The target is a transcriptional regulator from Enterococcus.

Target sequence: MGSSNQSQLSSEQYLIAFMERMNRKELSFEDCLFLFKKEEERKTFYSQMNDFSLLRRIDRPIGGKNKIYFVLRKK

Starting antibody, with heavy chain (HC) and light chain (LC) each numbered sequentially: VH: DVKLVESGGGLVKLGGSLKLSCAASGFTLSDFENSWVRQTPEKRLELVATIMGSNNVTYHPDTMKGRFTISRDNAKNTLYLQMSSLKSEDTALYYCARFPTPKNPDSDYWGQGTTLTVSS VL: DVVMTQTPLSLPVSLGDPASISCRSSQSLLEYGVFAEFHWYLQKPGQSPKLLIYKVSNRASGVPDKFSGSGSGTDFTLKISRVEAEDQGVYFCSQFFVIFLTFGGGTKLEIK

The two are predicted to dock like this:
């Protein structure tokens, strides 16, 4: 296998790299905003977040509020 | 015992190509993030490429953009670095390495390195 | 991109004397919270680099307690309380955030 992209990681690949390195099974939406600090990065993340192929969005009611998380899809 | 052994270095002309190998033993490469790091003649250390363990996501800094490709053969437990369009600044000692992570914070592993010399 | 700047680049030390090495990051690592990792490595002559201090102040396995690390934000320090011949080599600081790994330029410690 060679690299499929010679520029930068996609938003999804970046998040997955972070999750693997930090031994995280999930990311909150706030984690993603912290990781994507630049407006251009956030715009890209927003446009792709509901169409990730390896991550899926999960919404959880916590403390009476809906919290958005991302987890790896089951194989 | 964890062991990383690099090979494939040598003398290459400007614009040439070369593939480095890193044979791993004592652990399964696909369970860990693994990297290539080079040490320049001035002794500076630079990340060249990283491949993730569980998802095969790869990364390389912009300075390696389009010229270097990291890959892994799980059956051979071997990490590779394909290099092309070589420049004189690519002359260095190339290490494969496994760096500390939060899960394994106090351990690192490096091979002995393999030397690439790019001749003008 | 985070640049790590070490000082001094060369550190001649008398046997038995203390030594101190500084590393400064171009951006505060506090802004990355717990997600950025700062480490020190030692490369002894003729050897590969080896982890010395992880997460600013924690000694790696087998590292004597004469080595201590400290710092936060942009300023980090490695101290050696009593330098011995086996401590000679090049010391590197590093930072790791997500996929971004950068090293300092190195500090060569020699017995004079």
């Amino acid at each position: 296998m060679g690299s499929s992209n010679q520029s930068q990681l996609s938003s999804e690949q970046y998040l997955i790299a972070f999750m693997e390195r930090m031994n995280r099974k999930e990311l909150s939406f706030e984690d993603c905003l912290f990781l994507f600090k630049k407006e251009e990065e956030r715009k890209t993340f927003y446009s792709q977040m509901n169409d990730f192929s390896l991550l899926r969005r999960i919404d959880r009611p916590i403390g009476g509020k809906n919290k958005i998380y991302f987890v790896l899809r089951k194989k | 015992d964890v062991k990383l052994v690099e090979s494939g270095g040598g003398l290459v002309k400007l614009g040439g190509s070369l593939k480095l190998s890193c044979a791993a033993s004592g652990f399964t490469l696909s369970d860990f993030e693994n990297s290539w790091v080079r040490q320049t003649p001035e002794k500076r250390l630079e990340l060249v490429a990283t491949i993730m363990g569980s998802n095969n996501v790869t990364y390389h800094p912009d300075t390696m953009k389009g010229r270097f490709t990291i890959s892994r053969d799980n059956a051979k437990n071997t990490l590779y670095l394909q290099m092309s369009s070589l420049k004189s600044e690519d002359t260095a000692l190339y290490y494969c390495a496994r760096f500390p992570t939060p899960k394994n914070p106090d351990s690192d592993y490096w091979g002995q390195g393999t030397t690439l010399t790019v001749s003008s | 991109d985070v640049v790590m700047t070490q000082t001094p680049l060369s550190l001649p030390v008398s046997l038995g004397d203390p030594a101190s090495i500084s590393c400064r990051s171009s951006q505060s690592l506090l802004e990355y919270g717990v997600f950025a990792e700062f480490h020190w490595y030692l490369q002894k002559p003729g050897q590969s680099p080896k982890l010395l201090i992880y997460k600013v102040s924690n000694r790696a396995s087998g590292v004597p307690d004469k080595f201590s690390g400290s710092g936060s934000g942009t300023d980090f320090t490695l101290k050696i309380s009593r330098v011995e011949a086996e401590d000679q080599g090049v010391y590197f600081c590093s930072q790791f955030f997500v996929i971004f790994l950068t090293f300092g330029g190195g500090t060569k410690l020699e017995i004079k």

All structures here are modeled, and every verdict on binding is a prediction drawn from a computed interface, not a measurement.

## Step 1: HC 102, LC 96

HC P102I with LC F96D is predicted to be severely damaging. HC P102 rests against target M22 and LC F96 against target R21, but the variant cannot be placed reliably. Aspartate might seem a natural partner for arginine, yet it gives up a ring that can lie along that side chain. Either substitution could be responsible, and the starting antibody remains the parent sequence.

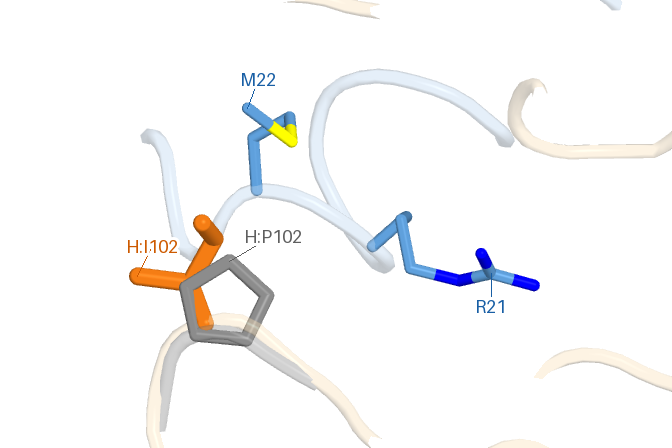
HC P102I near target R21 and M22, with the old side chain gray, the new one orange and target residues blue. Throughout, dashed lines are the polar contacts of just the one model drawn; only those that persist from model to model count as bonds in the text.

## Step 2: HC 52 and 55

HC M52R and HC N55R give a poorer predicted binder. HC R52 forms a salt bridge with target E20. However, HC R55 loses the asparagine's hydrogen bond to E20 and approaches the positive target K75, while the backbones of HC G53 and S54 also release E20. Repulsion and lost bonds probably outweigh the new bridge, and both substitutions are dropped.

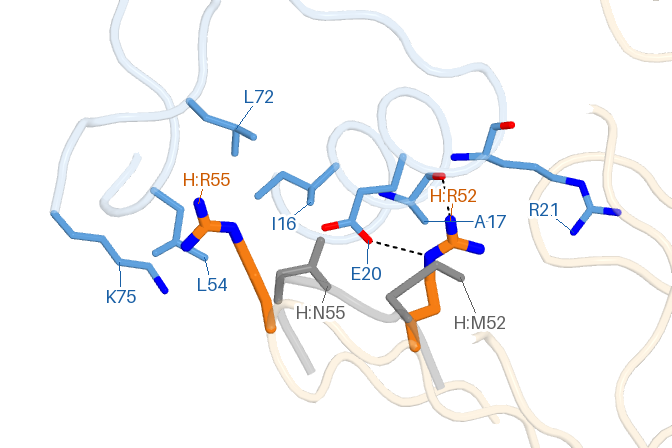
HC M52R and N55R among target I16, A17, E20 and K75.

## Step 3: HC 53, LC 37

Together, HC G53R and LC E37P are predicted to be damaging. HC R53 keeps the backbone hydrogen bond to target E20 and leans against that residue. LC P37 makes no lasting contact, whereas the glutamate paired with target R21. Losing that salt bridge is a plausible cost, and the parent sequence stands.

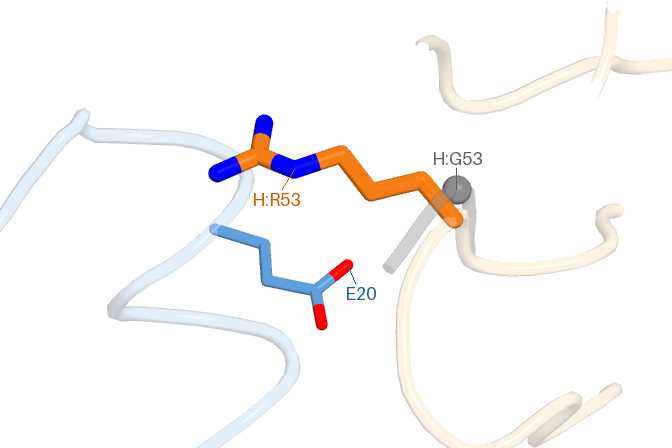
HC G53R beside target E20.

## Step 4: HC 57, LC 35

HC V57F with LC F35Y is predicted to be advantageous. In CDR-H2, HC F57 keeps target Q13 and exchanges L9 for I16 and L54. In CDR-L1, LC Y35 keeps target F18 and F34 and adds M22. Both rings seem to cover more hydrophobic surface, though their contributions cannot be separated. This variant becomes the parent sequence.

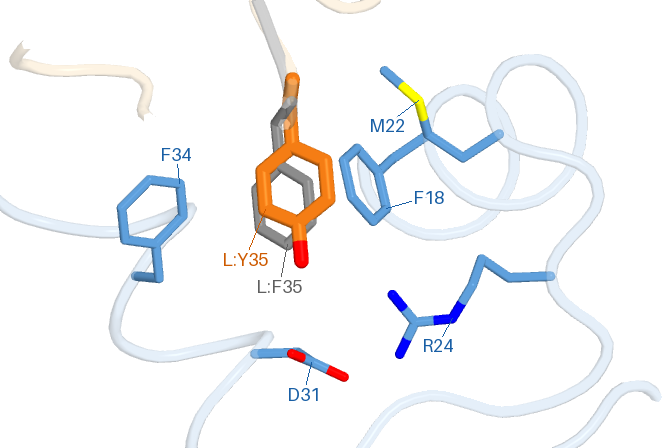
LC F35Y near target F18, M22 and F34.

## Step 5: HC 33, LC 96

Combining HC E33Y and LC F96Q yields a much poorer predicted binder. Both original residues engage target R21, HC E33 through a salt bridge and LC F96 through its ring. With both replaced, no trustworthy complex emerges, suggesting that R21 is an anchor. Neither substitution is kept.

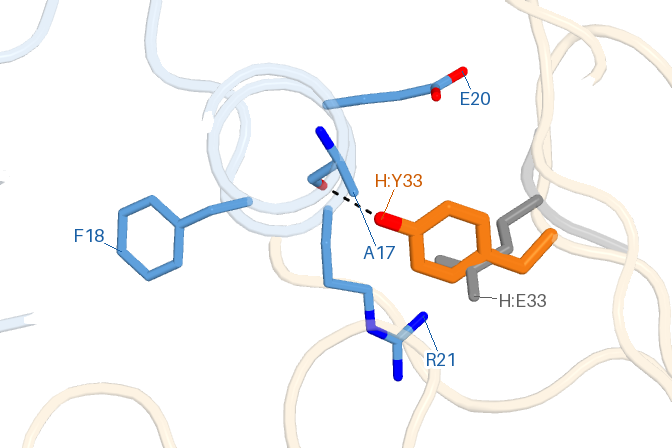
HC E33Y near target E20 and R21.

## Step 6: HC 54 and 102

HC S54I and HC P102A make a better predicted binder. HC I54 trades the serine's side-chain hydrogen bond to target E20 for nonpolar contact with I16 and E20, keeping its backbone bond. HC A102 still meets target M22 and gains a backbone-to-backbone hydrogen bond with R21, perhaps because alanine has the amide hydrogen that proline lacks. HC T101 and LC V98 also engage R21, and HC E33 gains a backbone bond to E20. Both substitutions join the parent sequence.

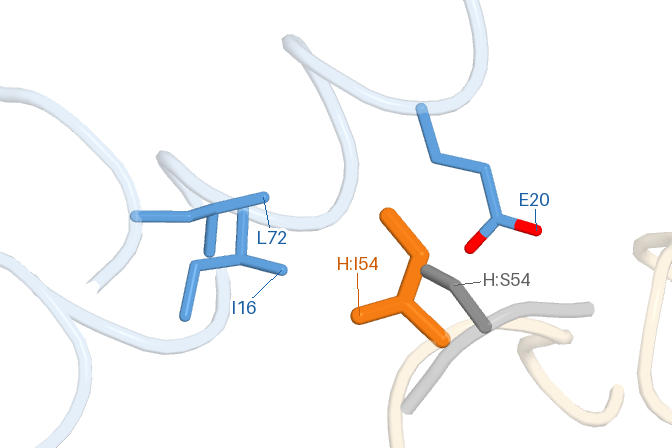
HC S54I among target I16, E20 and L72.

## Step 7: HC 57, LC 96

HC F57I with LC F96Y is predicted to be tolerated, with essentially no change. HC I57 holds target Q13 and I16 but loses L54. LC Y96 keeps a ring against target R21 and adds a hydrogen bond to it. The effects may be small or may cancel, and the parent sequence is retained.

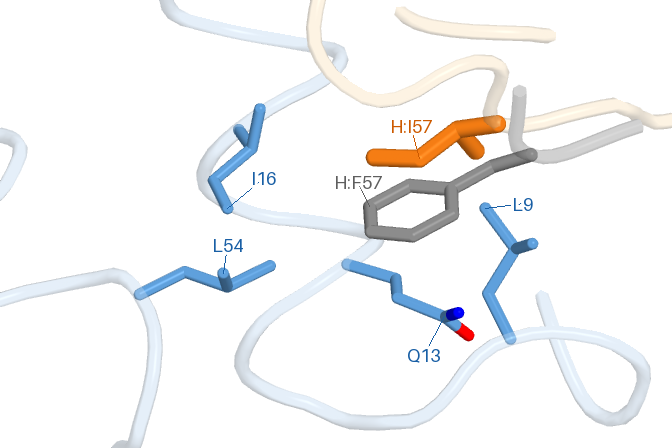
HC F57I near target Q13, I16 and L54.

## Step 8: HC 54, LC 35

The pair HC I54V and LC Y35M is predicted to be damaging. HC V54 still touches target I16 and E20, but its backbone bond to E20 disappears, as does that of HC E33. LC M35 keeps target F18 and F34 while exchanging M22 for L35. A flexible chain may fill this patch less well than a ring. Both are discarded.

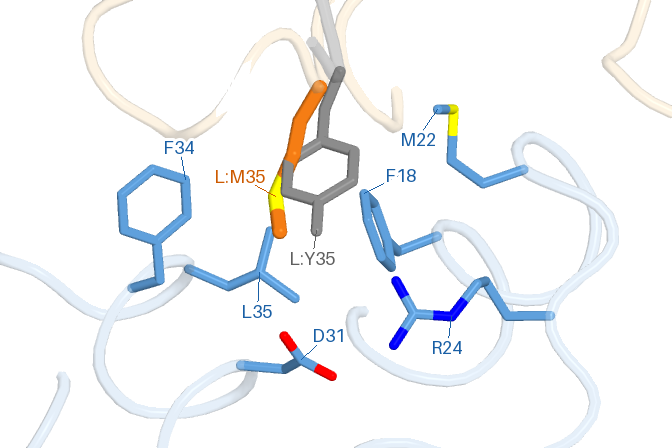
LC Y35M among target F18, M22, F34 and L35.

## Step 9: HC 32, LC 35

A poorer predicted binder results from HC F32Y and LC Y35Q. HC 32 only grazes target E20 with either ring. LC Q35 abandons target F18, M22 and F34, the likelier cost, since a polar amide suits that greasy patch poorly. A new salt bridge from LC E31 to target K37 does not rescue the variant, which is set aside.

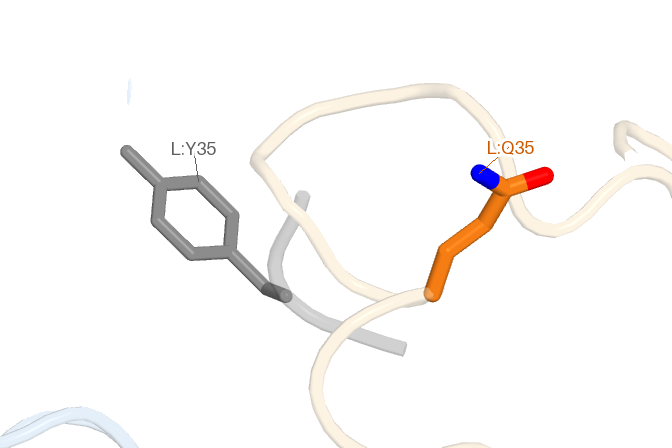
LC Y35Q, with the old binder laid onto the new pose and no target residue close enough to draw.

## Step 10: HC 53 and 59

HC G53W with HC Y59E is predicted to be damaging. HC E59 hydrogen-bonds to the backbone of target Q8, which the tyrosine only brushed. HC W53 contacts and hydrogen-bonds to target E20, but the backbone bonds from HC 33, 53 and 54 to E20 all vanish. A bulky replacement for glycine may disturb this loop. The parent sequence is unchanged.

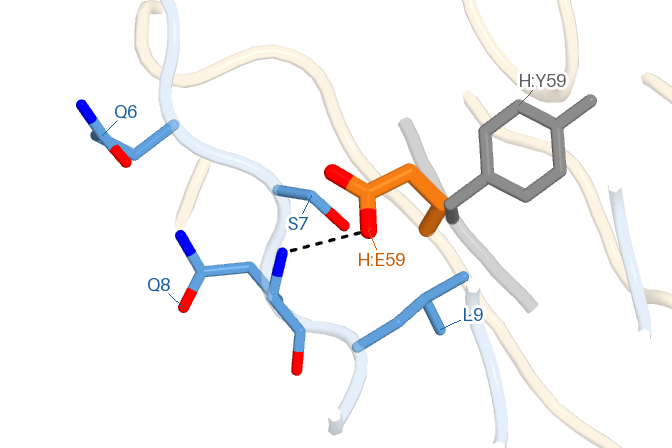
HC Y59E beside target Q6, S7, Q8 and L9.

## Step 11: HC 52 and 102, LC 97

HC M52F, HC A102R and LC F97Y are together predicted to be advantageous. HC F52 keeps target A17 but loses I16. HC R102 preserves the alanine's backbone bond with target R21 and its contact with M22. LC Y97 only skims target Y14, F34 and L35, where the phenylalanine pressed against L35, and HC I54 lets go of target E20. These contacts do not explain the gain. All three substitutions enter the parent sequence.

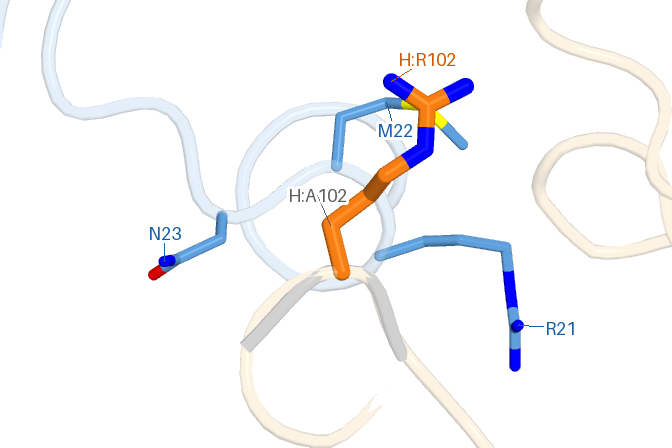
HC A102R near target R21, M22 and N23.

## Step 12: LC 32, 96 and 99

LC Y32I, F96W and I99L produce a far poorer predicted binder. LC I32 loses a faint contact with target F34, LC W96 stays against R21, and LC L99 keeps Y14 while swapping L9 for A17. The antibody shifts, and HC P100 loses its backbone bond to target R21. The altered shapes in CDR-L3 may fit badly despite their similar chemistry. None is kept.

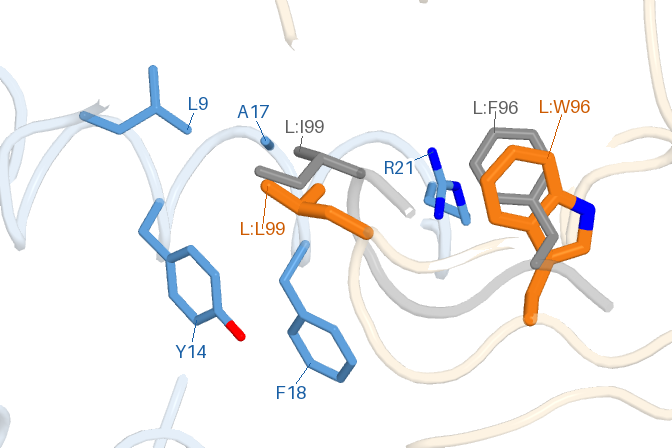
LC I99L and F96W near target L9, Y14, A17 and R21.

## Step 13: HC 33, LC 96 and 97

The set HC E33S, LC F96D and LC Y97V is predicted to be severely damaging. LC Y97 has only light contacts to lose, but the other substitutions remove a salt bridge and a ring from target R21. The model finds no dependable arrangement, echoing step 5, and the set is dropped.

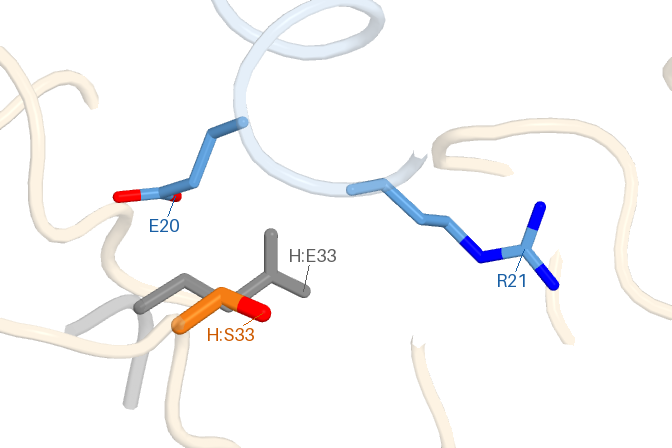
HC E33S beside target E20 and R21.

## Step 14: HC 32, LC 98

With HC F32K and LC V98Q, the antibody is a much poorer predicted binder. HC 32 remains marginal to target E20. LC V98 nestles against target Y14, A17 and F18, with its backbone bonded to R21. Glutamine hydrogen-bonds to Y14 and touches F18 and L35, but loses A17 and R21, so it is probably too long or polar here. The parent sequence stays.

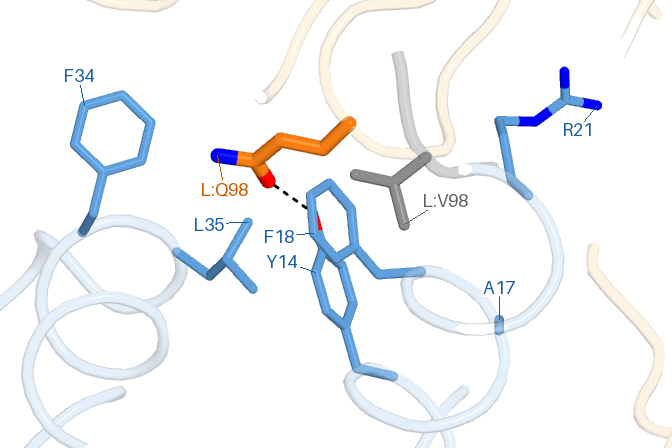
LC V98Q among target Y14, A17, F18, R21 and L35.

## Step 15: HC 59, LC 33 and 98

HC Y59W, LC G33R and LC V98M are predicted to be strongly damaging. HC W59 settles against target Q8, and LC R33 gains a salt bridge with target D31. LC M98, however, reaches only target L35, giving up all the valine's contacts. Peripheral gains apparently cannot repay that central loss, and the variant is rejected.

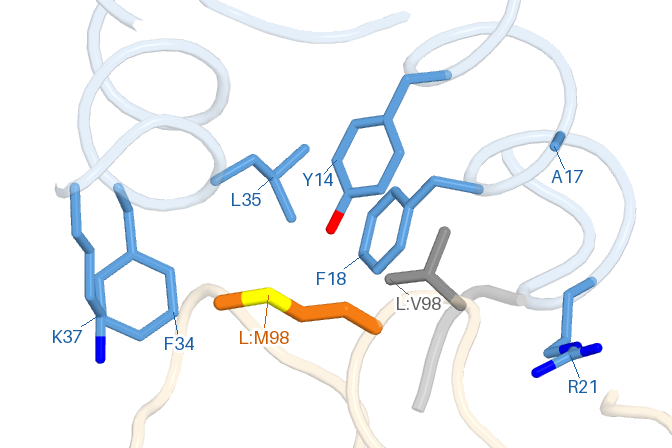
LC V98M near target Y14, A17, F18, R21 and L35.

## Step 16: HC 57, LC 35 and 98

A far poorer predicted binder comes from HC F57S, LC Y35V and LC V98I. LC V35 and I98 keep their predecessors' target partners, while HC S57 loses target I16 and LC F100 loses target Y14. Removing rings may thin the packing, but the contacts hardly account for so large a drop. None of these is carried forward.

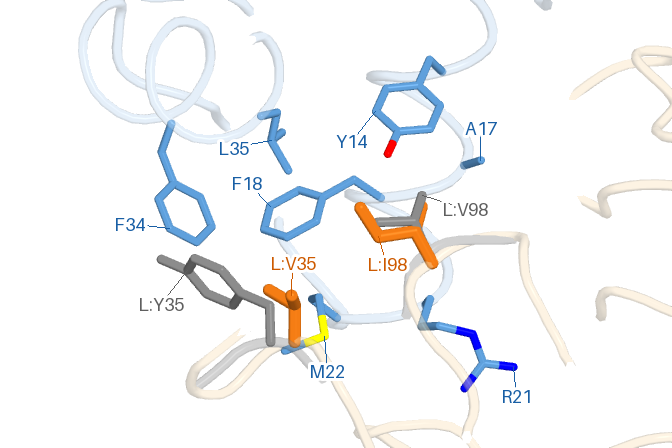
LC V98I and Y35V near target Y14, F18, M22 and F34.

## Step 17: HC 54, LC 99

HC I54D with LC I99D is predicted to be severely damaging. HC I54 lies against target L72, and LC I99 against target L9 and Y14. The variant has no credible modeled placement, plausibly because burying charges against these hydrophobic residues is costly. Both substitutions are discarded.

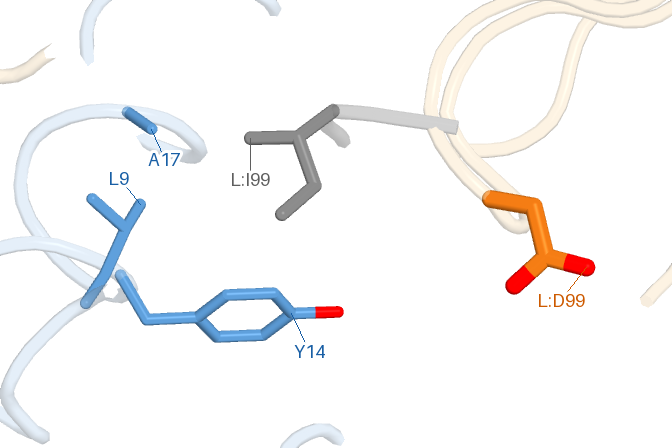
LC I99D near target L9, Y14 and A17, with the variant laid onto the earlier design's pose.

## The resulting design

The best design is the parent sequence from step 11, a far better predicted binder than the start, with a confidently modeled interface. It carries HC M52F, S54I, V57F and P102R, and LC F35Y and F97Y.

Final sequence: VH: DVKLVESGGGLVKLGGSLKLSCAASGFTLSDFENSWVRQTPEKRLELVATIFGINNFTYHPDTMKGRFTISRDNAKNTLYLQMSSLKSEDTALYYCARFPTRKNPDSDYWGQGTTLTVSS VL: DVVMTQTPLSLPVSLGDPASISCRSSQSLLEYGVYAEFHWYLQKPGQSPKLLIYKVSNRASGVPDKFSGSGSGTDFTLKISRVEAEDQGVYFCSQFYVIFLTFGGGTKLEIK

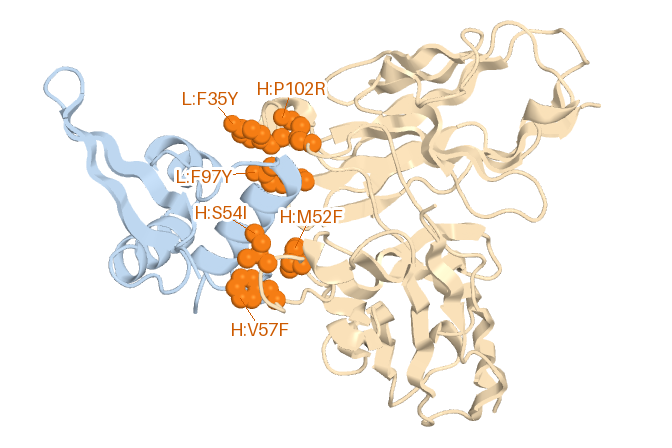
The whole final complex, with the target pale blue, the binder pale orange and side chains that differ from the start as orange spheres.

## What this target wants

The predictions favor surrounding target R21 with an acid at HC 33, phenylalanine or tyrosine at LC 96, and backbone hydrogen bonds from HC 100, HC 102 and LC 98. At HC 102, the improved designs use alanine or arginine, which share that backbone bond.

They also favor hydrophobic cover along the target's helices: tyrosine at LC 35 for F18, M22 and F34, valine at LC 98 for Y14, A17 and F18, and isoleucine at LC 99 for L9 and Y14. In CDR-H2, phenylalanine at HC 52, isoleucine at HC 54 and a large hydrophobic residue at HC 57 suit target A17, L72 and I16, respectively.

Because substitutions always come in groups, the warnings are inferences. The predictions argue against stripping target R21 of its partners, putting polar residues on the hydrophobic patches, enlarging HC G53 or LC V98, and placing positive charge near target K75. An added salt bridge is no guarantee of improvement when existing packing or backbone bonds are lost.